# A minibinder against the repressor AllR

The target is AllR, a helix-turn-helix transcriptional repressor from Pseudomonadota.

Target sequence: MNSYSKMLGVLDLFSPECLQLTTDAIAERTGLSRATVYRYVRDLCESGLLSRGDNGYVLGARIIELDWMMRQYDPLLRAGRSLMHELSQETGLAVFASVFFESRIINTHIDDPNDTYQFAFGRGRPLPVFRGAQSKVLIAHQKGRRLRRLFDEQIATDPGNQLDWASFARASKKIRNDGYCITHDEVNPGLTGIAAPIITPDNHNLVGSISAVGASHKFELLRADTVIEKVIDTANRIAANLRRRHRPADGVEKEPEHPQHSRGLALSRSGASV

Starting design: SGKPIIDYENVIKLIRRHKKEYPDLKRNAESLKAIQENIEAYIQMLPDLLQIAKGNGISYEELVRQLEKAAKRLQ

Predicted starting complex, target first:
């Protein structure tokens, strides 16, 4: 483990339950010396990734700036924003896009006709990996060795889990066969969620999930089979839009044309390390 | 799918059940939270239906017509 990884690891200490950290808390949780913690925090502050709060350090405004730039590029949002809005309008439910990232699941977008969930569950919100329709859909589509590892490391050890591997694998297979997952009261009491995976048809790549979420009493006003069909259709239409966008295209501004030029720009799509 | 997004028959069933069961909940409820949740769900039904109908291009008159049709089917 090099010092760059240790310094960036300070950011991993932040969570929905821990939004401000003192240098003492950082040292205690990392086992690093106070001198090392002070230096890492200073460097993170100078970069804008941390900032001084009332009684410690908070995440810094550079993160907001970086997220704004991510949103300009995000192919899932570009492919799906209007389709998610359509689904939200037709169902009256909050519609989420979620992704699987580094053994974590996060929401990347919300379209909520009532703005009920926007602040608490919008973009960037981390989700439990084994609770809720959007998470279960994403987990169920992991490849077998990775699925077993996720079960052993995160699900089996959770005190709320009552499934053994065989039961979990069967439930996951059912989700894959059905093409959707519906859950009741798993993340919050009184909420129902229906989710479907976004899988590109050409290479069967899991890009994320689309879910429709709302109060269970609102779901009772809707035909469940019709909502399921619309959620699946939305996910499939987003996947189709992603396929059309996968043409090899230069992601940078066009430079002056060279009839036989080639190639520096084609080598670097991504100035971003995201 | 050609099926409507609103479950008109279930909406009628919910209205009828709620009207029938509310007096029992009030008399026998041991938790104010359960009573409050029941009342809030029932009151919220119309705004929720109107929102869903609007999102599907269903007029108020069509919504009422479909509910009346469902009520007749459930007789």
């Amino acid at each position: 483990m090099n010092s760059y990884s240790k310094m960036l690891g300070v950011l991993d200490l932040f969570s929905p339950e821990c939004l401000q950290l003192t240098t003492d808390a950082i040292a205690e949780r990392t086992g690093l010396s106070r001198a090392t913690v002070y230096r890492y925090v200073r460097d993170l502050c100078e970069s804008g990734l941390l900032s001084r709060g009332d009684n410690g350090y908070v995440l810094g405004a550079r993160i907001i700036e970086l997220d704004w730039m991510m949103r300009q590029y995000d192919p899932l949002l570009r492919a799906g924003r209007s389709l998610m809005h359509e689904l939200s309008q037709e169902t009256g439910l909050a519609v989420f896009a979620s992704v699987f990232f580094e053994s974590r699941i996060i929401n990347t977008h919300i379209d909520d006709p009532n703005d009920t969930y926007q602040f608490a569950f919008g973009r960037g919100r981390p989700l439990p990996v084994f609770r809720g329709a959007q998470s279960k859909v994403l987990i169920a589509h992991q490849k077998g060795r990775r699925l077993r590892r996720l079960f052993d490391e995160q699900i089996a050890t959770d005190p709320g889990n009552q499934l053994d591997w065989a039961s979990f694998a069967r439930a996951s297979k059912k989700i894959r066969n059905d093409g959707y997952c519906i859950t009741h009261d798993e993340v919050n009491p009184g909420l129902t969620g229906i989710a479907a995976p976004i899988i590109t048809p050409d290479n069967h790549n899991l890009v994320g999930s689309i879910s429709a979420v709302g109060a269970s009493h609102k779901f009772e006003l809707l035909r469940a089979d019709t909502v399921i069909e619309k959620v699946i259709d939305t996910a499939n239409r987003i996947a189709a839009n992603l396929r059309r966008r996968h043409r090899p295209a230069d992601g940078v501004e066009k430079e002056p044309e060279h009839p036989q030029h080639s190639r520096g720009l084609a080598l670097s799509r991504s100035g971003a390390s995201v | 799918s050609g099926k409507p997004i609103i479950d008109y028959e279930n909406v009628i069933k919910l209205i009828r059940r709620h009207k029938k069961e509310y007096p029992d909940l009030k008399r026998n409820a041991e938790s104010l939270k359960a009573i409050q949740e029941n009342i809030e769900a029932y009151i919220q039904m119309l705004p929720d239906l109107l929102q869903i109908a609007k999102g599907n291009g269903i007029s108020y008159e069509e919504l009422v017509r479909q509910l009346e049709k469902a009520a007749k089917r459930l007789q």

The 75-residue binder lays its N-terminal loop along target L221, L222 and R223, pairing backbone with backbone through I5 and D7. Its first helix meets target E220 and L221. Its second runs from target H217 and K218, across L221 and L222, to E90. Every structure and every gain or loss described here is a computational estimate, not a measurement. Mutations are always in the binder, and each variant is built on and compared with the best design so far.

## I52Q

I52, in the second helix, packs against target L222. With glutamine here, predicted binding is greatly reduced, and no reliable pose emerges. A polar amide is probably a poor substitute for hydrocarbon beside this leucine.

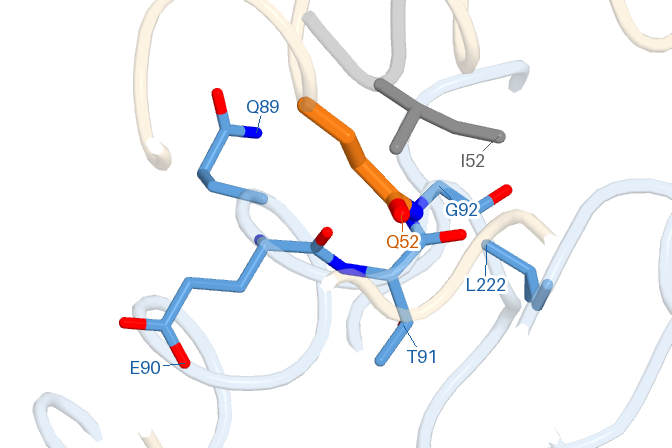
I52Q overlaid on the earlier pose near target E90, T91 and L222, with the old side chain gray, the new one orange and target residues blue. Only one of the repeated predictions is pictured each time, with dashes for its possible hydrogen bonds; only those that persist from model to model count as bonds in the text.

## I6L/L49F

Loop residue I6 only grazes target L221 and R223, while L49, in the second helix, rests on L221. The variant is a poorer predicted binder. Both replacements keep those contacts, but binder D48 leaves L221 and Q51 loses its hydrogen bond to target K218, while other hydrogen bonds form. The bulkier ring may disturb its neighbors, although the two mutations cannot be separated.

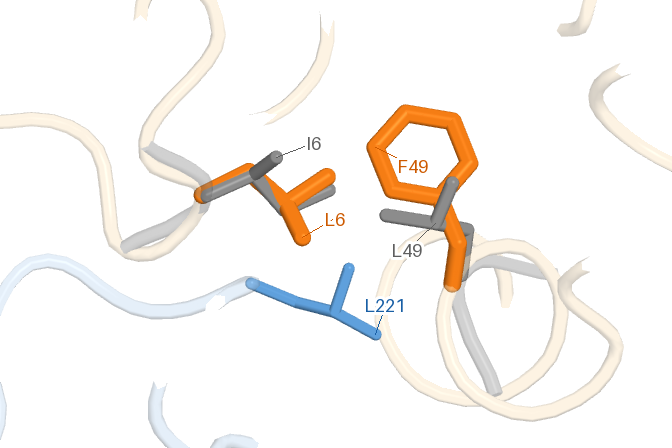
I6L/L49F beside target L221.

## I6S/D48Y

I6 lies at the fringe of the interface, and D48, in the second helix, touches target L221 and forms a salt bridge with K218. Changing both brings a large predicted loss, with no dependable pose. Serine removes hydrophobic bulk and tyrosine may crowd the site, so either could be responsible.

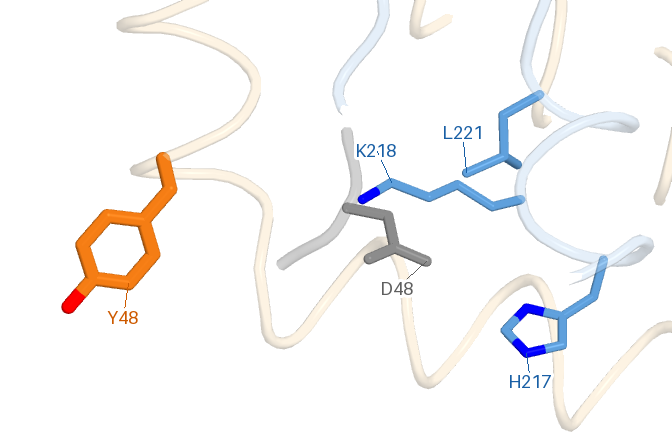
D48Y overlaid on the earlier pose near target H217, K218 and L221.

## I6V/L49E

Both I6 and L49 lie next to target L221, the first loosely and the second packed against it. This pair is predicted to destabilize the complex severely, leaving its arrangement uncertain. Valine is a modest trim, so the charge placed beside a leucine is the likelier cause.

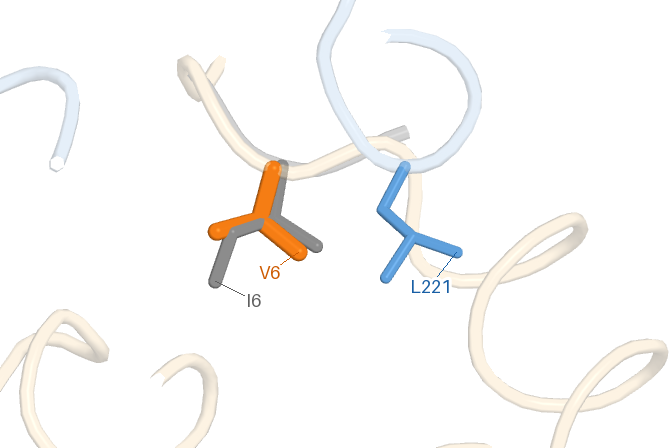
I6V beside target L221.

## Q44K

Q44, in the second helix, leans on target H217. Predicted binding is essentially unchanged with lysine. K44 keeps the contact, although binder D48 slips off target L221. Either long polar side chain seems adequate at this edge.

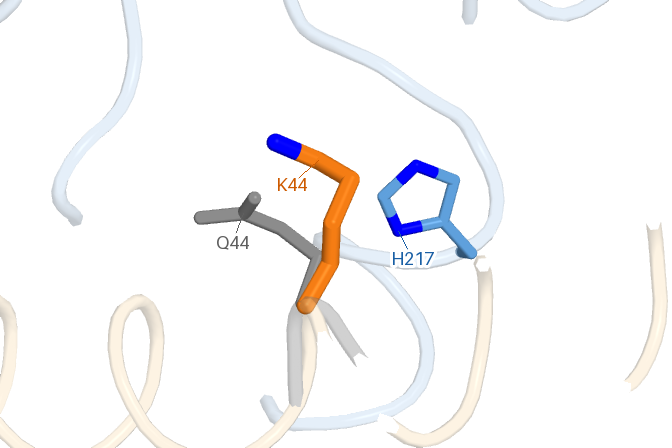
Q44K beside target H217.

## D7S/Q51E

D7 makes a backbone hydrogen bond with target L221 and touches L222 and R223. Q51, in the second helix, contacts target P113 and hydrogen-bonds to N114 and K218. The variant is predicted to bind more weakly. S7 preserves the loop contacts, and E51 keeps N114 and forms a salt bridge with K218, but leaves P113. Binder D48 and L49 lose target L221 as I52 gains it. The new ion pair evidently does not offset the combined changes.

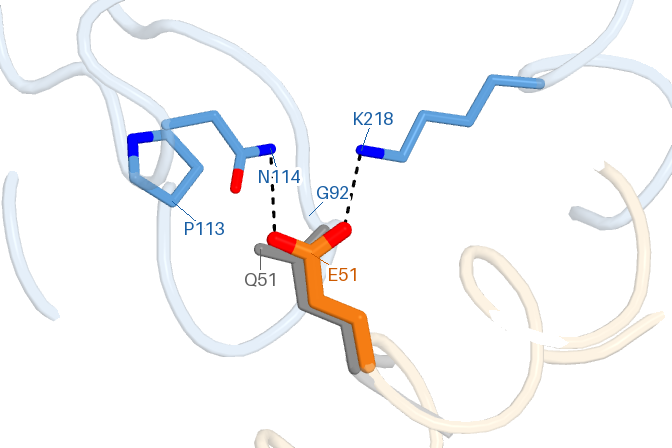
Q51E among target P113, N114 and K218.

## N56V

N56, in the second helix, lies against target E90 and hydrogen-bonds to its backbone. Valine gives a predicted loss. It still touches E90 but cannot make the hydrogen bond, and binder K3, P4 and I5 each lose a contact too. The amide may help hold the whole binder in register.

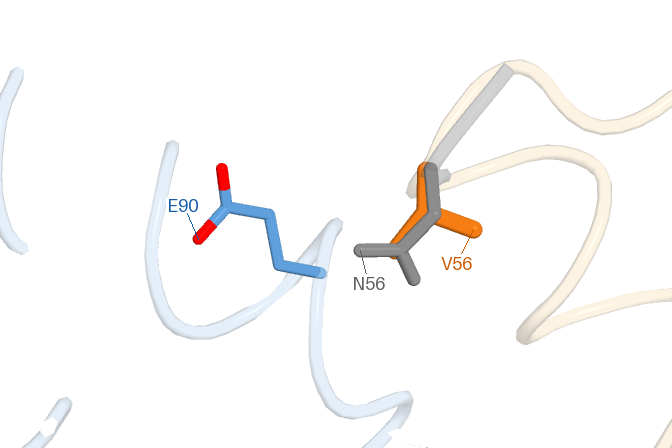
N56V beside target E90.

## D48S

This mutation removes the carboxylate that pairs with target K218, from a residue that also touches L221. The predicted effect is neutral. S48 retains only a packing contact with K218, so the salt bridge appears dispensable. Loss of this charge alone is therefore unlikely to explain the I6S/D48Y result.

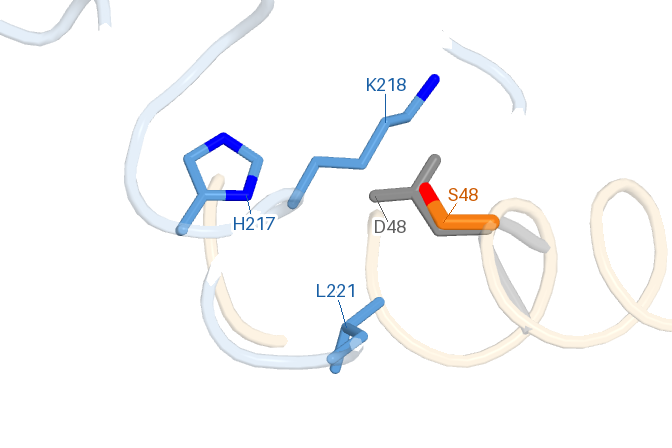
D48S near target H217, K218 and L221.

## L49E

Here L49, which packs against target L221, is replaced by itself. The variant is a far poorer predicted binder and has no well-defined pose. Burying a carboxylate against leucine probably costs hydration without supplying a polar partner. This mutation is sufficient to account for the I6V/L49E outcome, leaving the effect of I6V unknown.

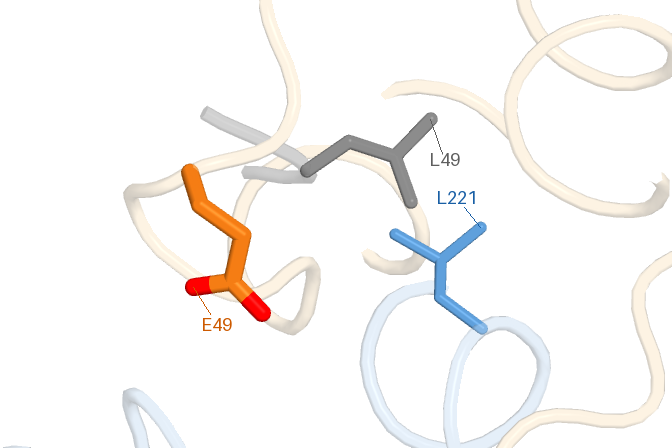
L49E overlaid on the earlier pose near target L221.

## H18F

H18, in the first helix, has no lasting contact with the target. Phenylalanine improves predicted binding, and the variant becomes the best design so far. F18 does not engage the target either, so the contacts offer no explanation. Better packing within the binder is one possibility.

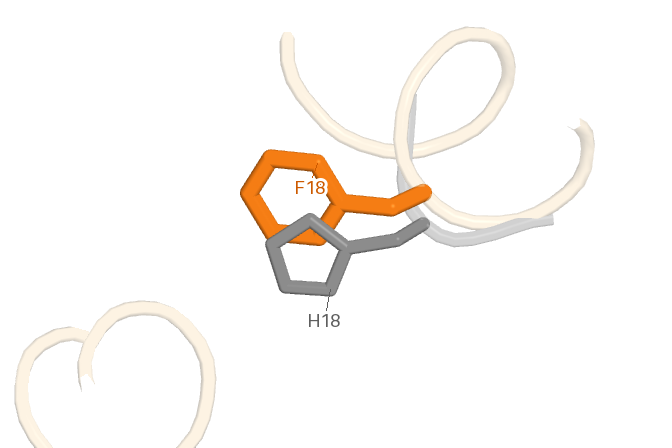
H18F, with no target residue near enough to show.

## N10K

N10, in the first helix, hydrogen-bonds to the backbone of target E220. Lysine is predicted to destabilize the complex, and H18F alone remains the best design so far. K10 lies against E220 without the hydrogen bond or a salt bridge. A short amide reaching the backbone seems more useful than an opposite charge nearby.

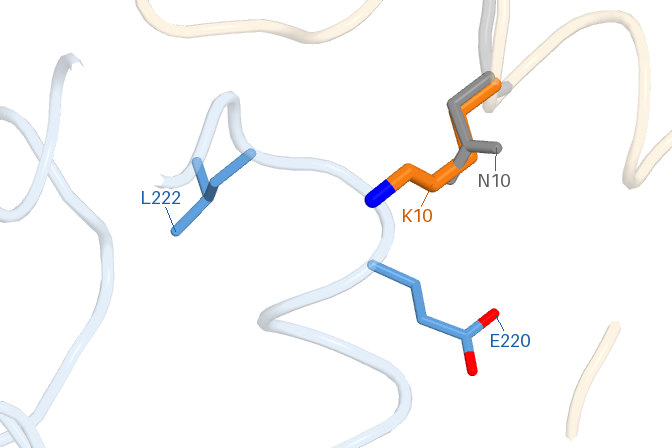
N10K near target E220 and L222.

## I15K

I15, also in the first helix, makes no steady contact with the target. Lysine leaves predicted binding about the same and is not kept. It also stays clear of the target, which may explain why so different a side chain is tolerated.

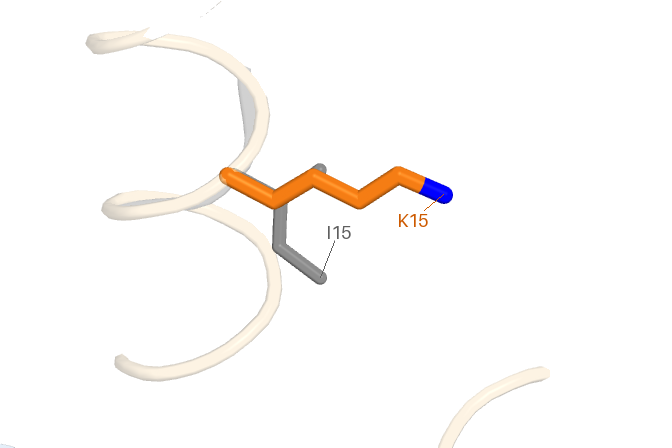
I15K, with no target residue in drawing range.

## R17K/P47R

Neither R17 in the first helix nor P47 in the second touches the target persistently. Together the mutations yield a predicted gain and join H18F in the best design so far. The new side chains also stay off the target, but the interface shifts. Binder P4 gains a backbone hydrogen bond to target T226 and I52 reaches L221, while L14 loosens from target E220, and A41 and Q44 leave H217. Removing a proline may regularize the second helix, though neither mutation is tested alone.

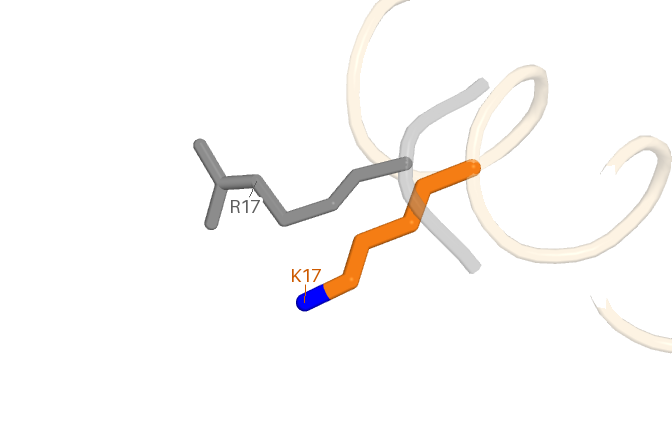
R17K, with no target residue close enough to draw.

## I6D

I6 brushes target L221 and R223 and sits between the two backbone-pairing residues of the loop. With aspartate, the design is predicted to bind much more weakly. D6 does form a salt bridge with R223, but binder P4 rearranges its contacts and K3 loses its salt bridge to target D225. Isoleucine may support the loop's shape in a way its slight target contact does not reveal.

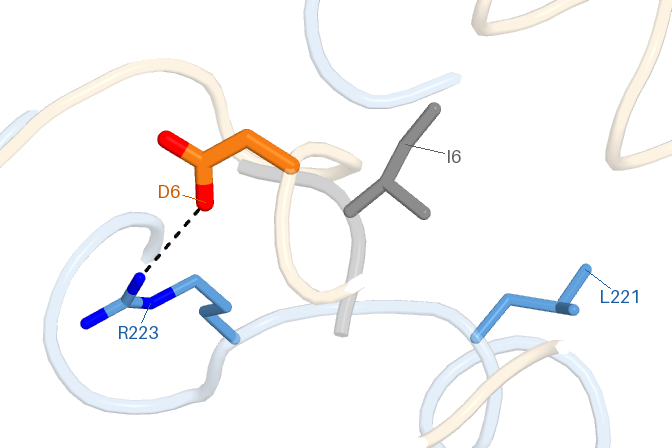
I6D near target L221 and R223.

## D7R/M45F

D7 pairs with the backbone of target L221 and contacts L222 and R223, while M45, in the second helix, packs against L221. Predicted binding falls sharply. Both new residues keep these contacts, yet binder V11 loses L221 and P4 loses its hydrogen bond to target T226. Arginine may be repelled by R223, or the rigid ring may crowd the packing around L221.

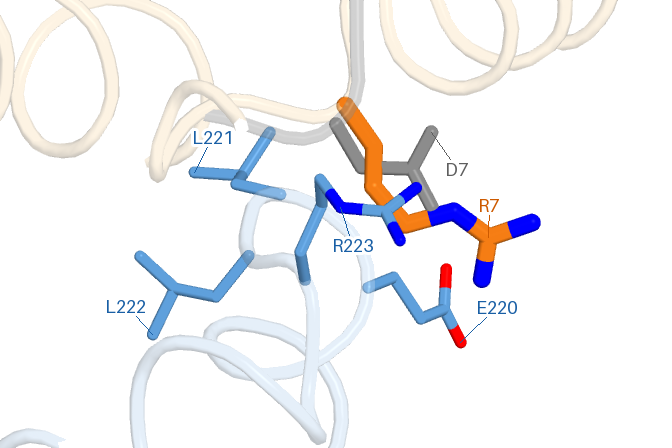
D7R alongside target E220, L221, L222 and R223.

## L14Y/I52T

L14, in the first helix, now only skims target E220 and L221, whereas I52 packs against L221 and L222. The variant is a poorer predicted binder. Y14 has no stable target contact, T52 merely grazes its surroundings, and binder I5 loses L222. As with I52Q, a polar residue seems to cover the leucines poorly, although L14Y may contribute.

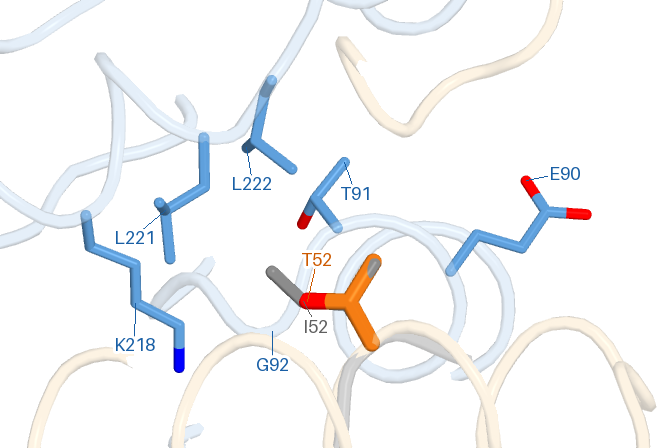
I52T near target E90, K218, L221 and L222.

## P4D/N10F

Loop residue P4 rests on target R223 and makes a backbone hydrogen bond to T226, and N10 bonds to the backbone of E220. The pair reduces predicted binding. D4 keeps the T226 bond but leaves R223, and F10 touches E220 without hydrogen bonding. Binder D7 also loses target L222, although Q51 regains its bond to K218. The missing E220 bond echoes N10K, but the loss of proline may matter too.

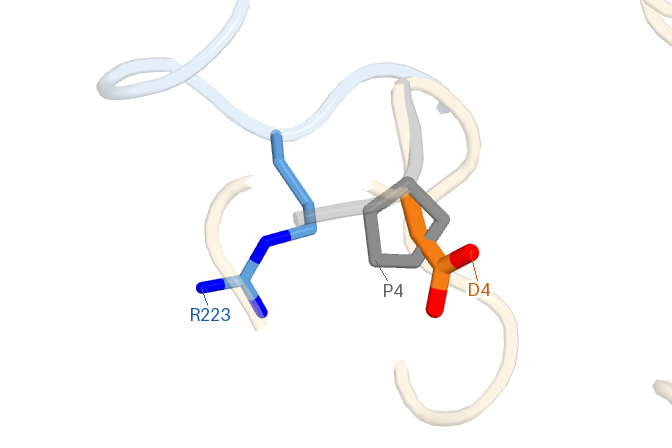
P4D beside target R223.

## What this target wants from a binder

The best design overall carries R17K/H18F/P47R. It has a confidently modelled interface and is a much better predicted binder than the starting design, although none of these mutations makes steady contact with the target.

Final design: SGKPIIDYENVIKLIRKFKKEYPDLKRNAESLKAIQENIEAYIQMLRDLLQIAKGNGISYEELVRQLEKAAKRLQ

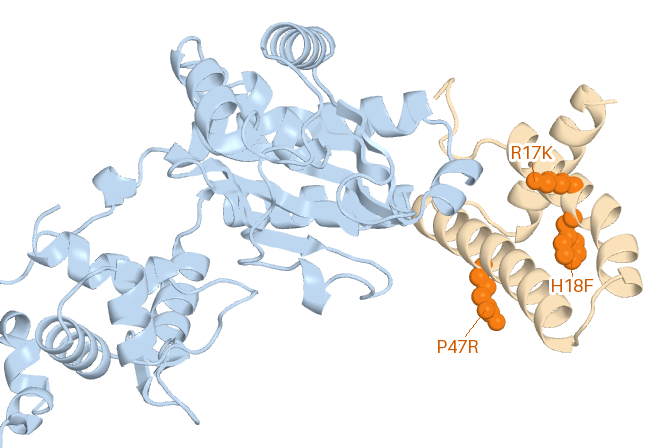
The final complex, with the target pale blue, the binder pale orange and the mutated side chains as orange spheres.

The predictions favor a hydrophobic cover for target L221 and L222, supplied by binder I5, V11, M45 and I52, with leucine retained at position 49. Charge at 49 and a polar residue at 52 are disfavored. Aromatic replacements at 45 and 49 bring no benefit, though each is tested only in a pair.

Around this patch, the favored designs pair the binder's I5 and D7 backbone with target R223 and L221, keep isoleucine at 6, and use the short amides N10 and N56 to reach the backbone of target E220 and E90. Binder K3 with target D225, P4 with T226 and Q51 with N114 complete the rim.

The predictions give little reason to chase salt bridges: the one at binder position 48 is expendable, and new ones at 6 and 51 accompany predicted losses. They favor preserving the leucine packing and backbone hydrogen bonds while exploring helix positions away from the target.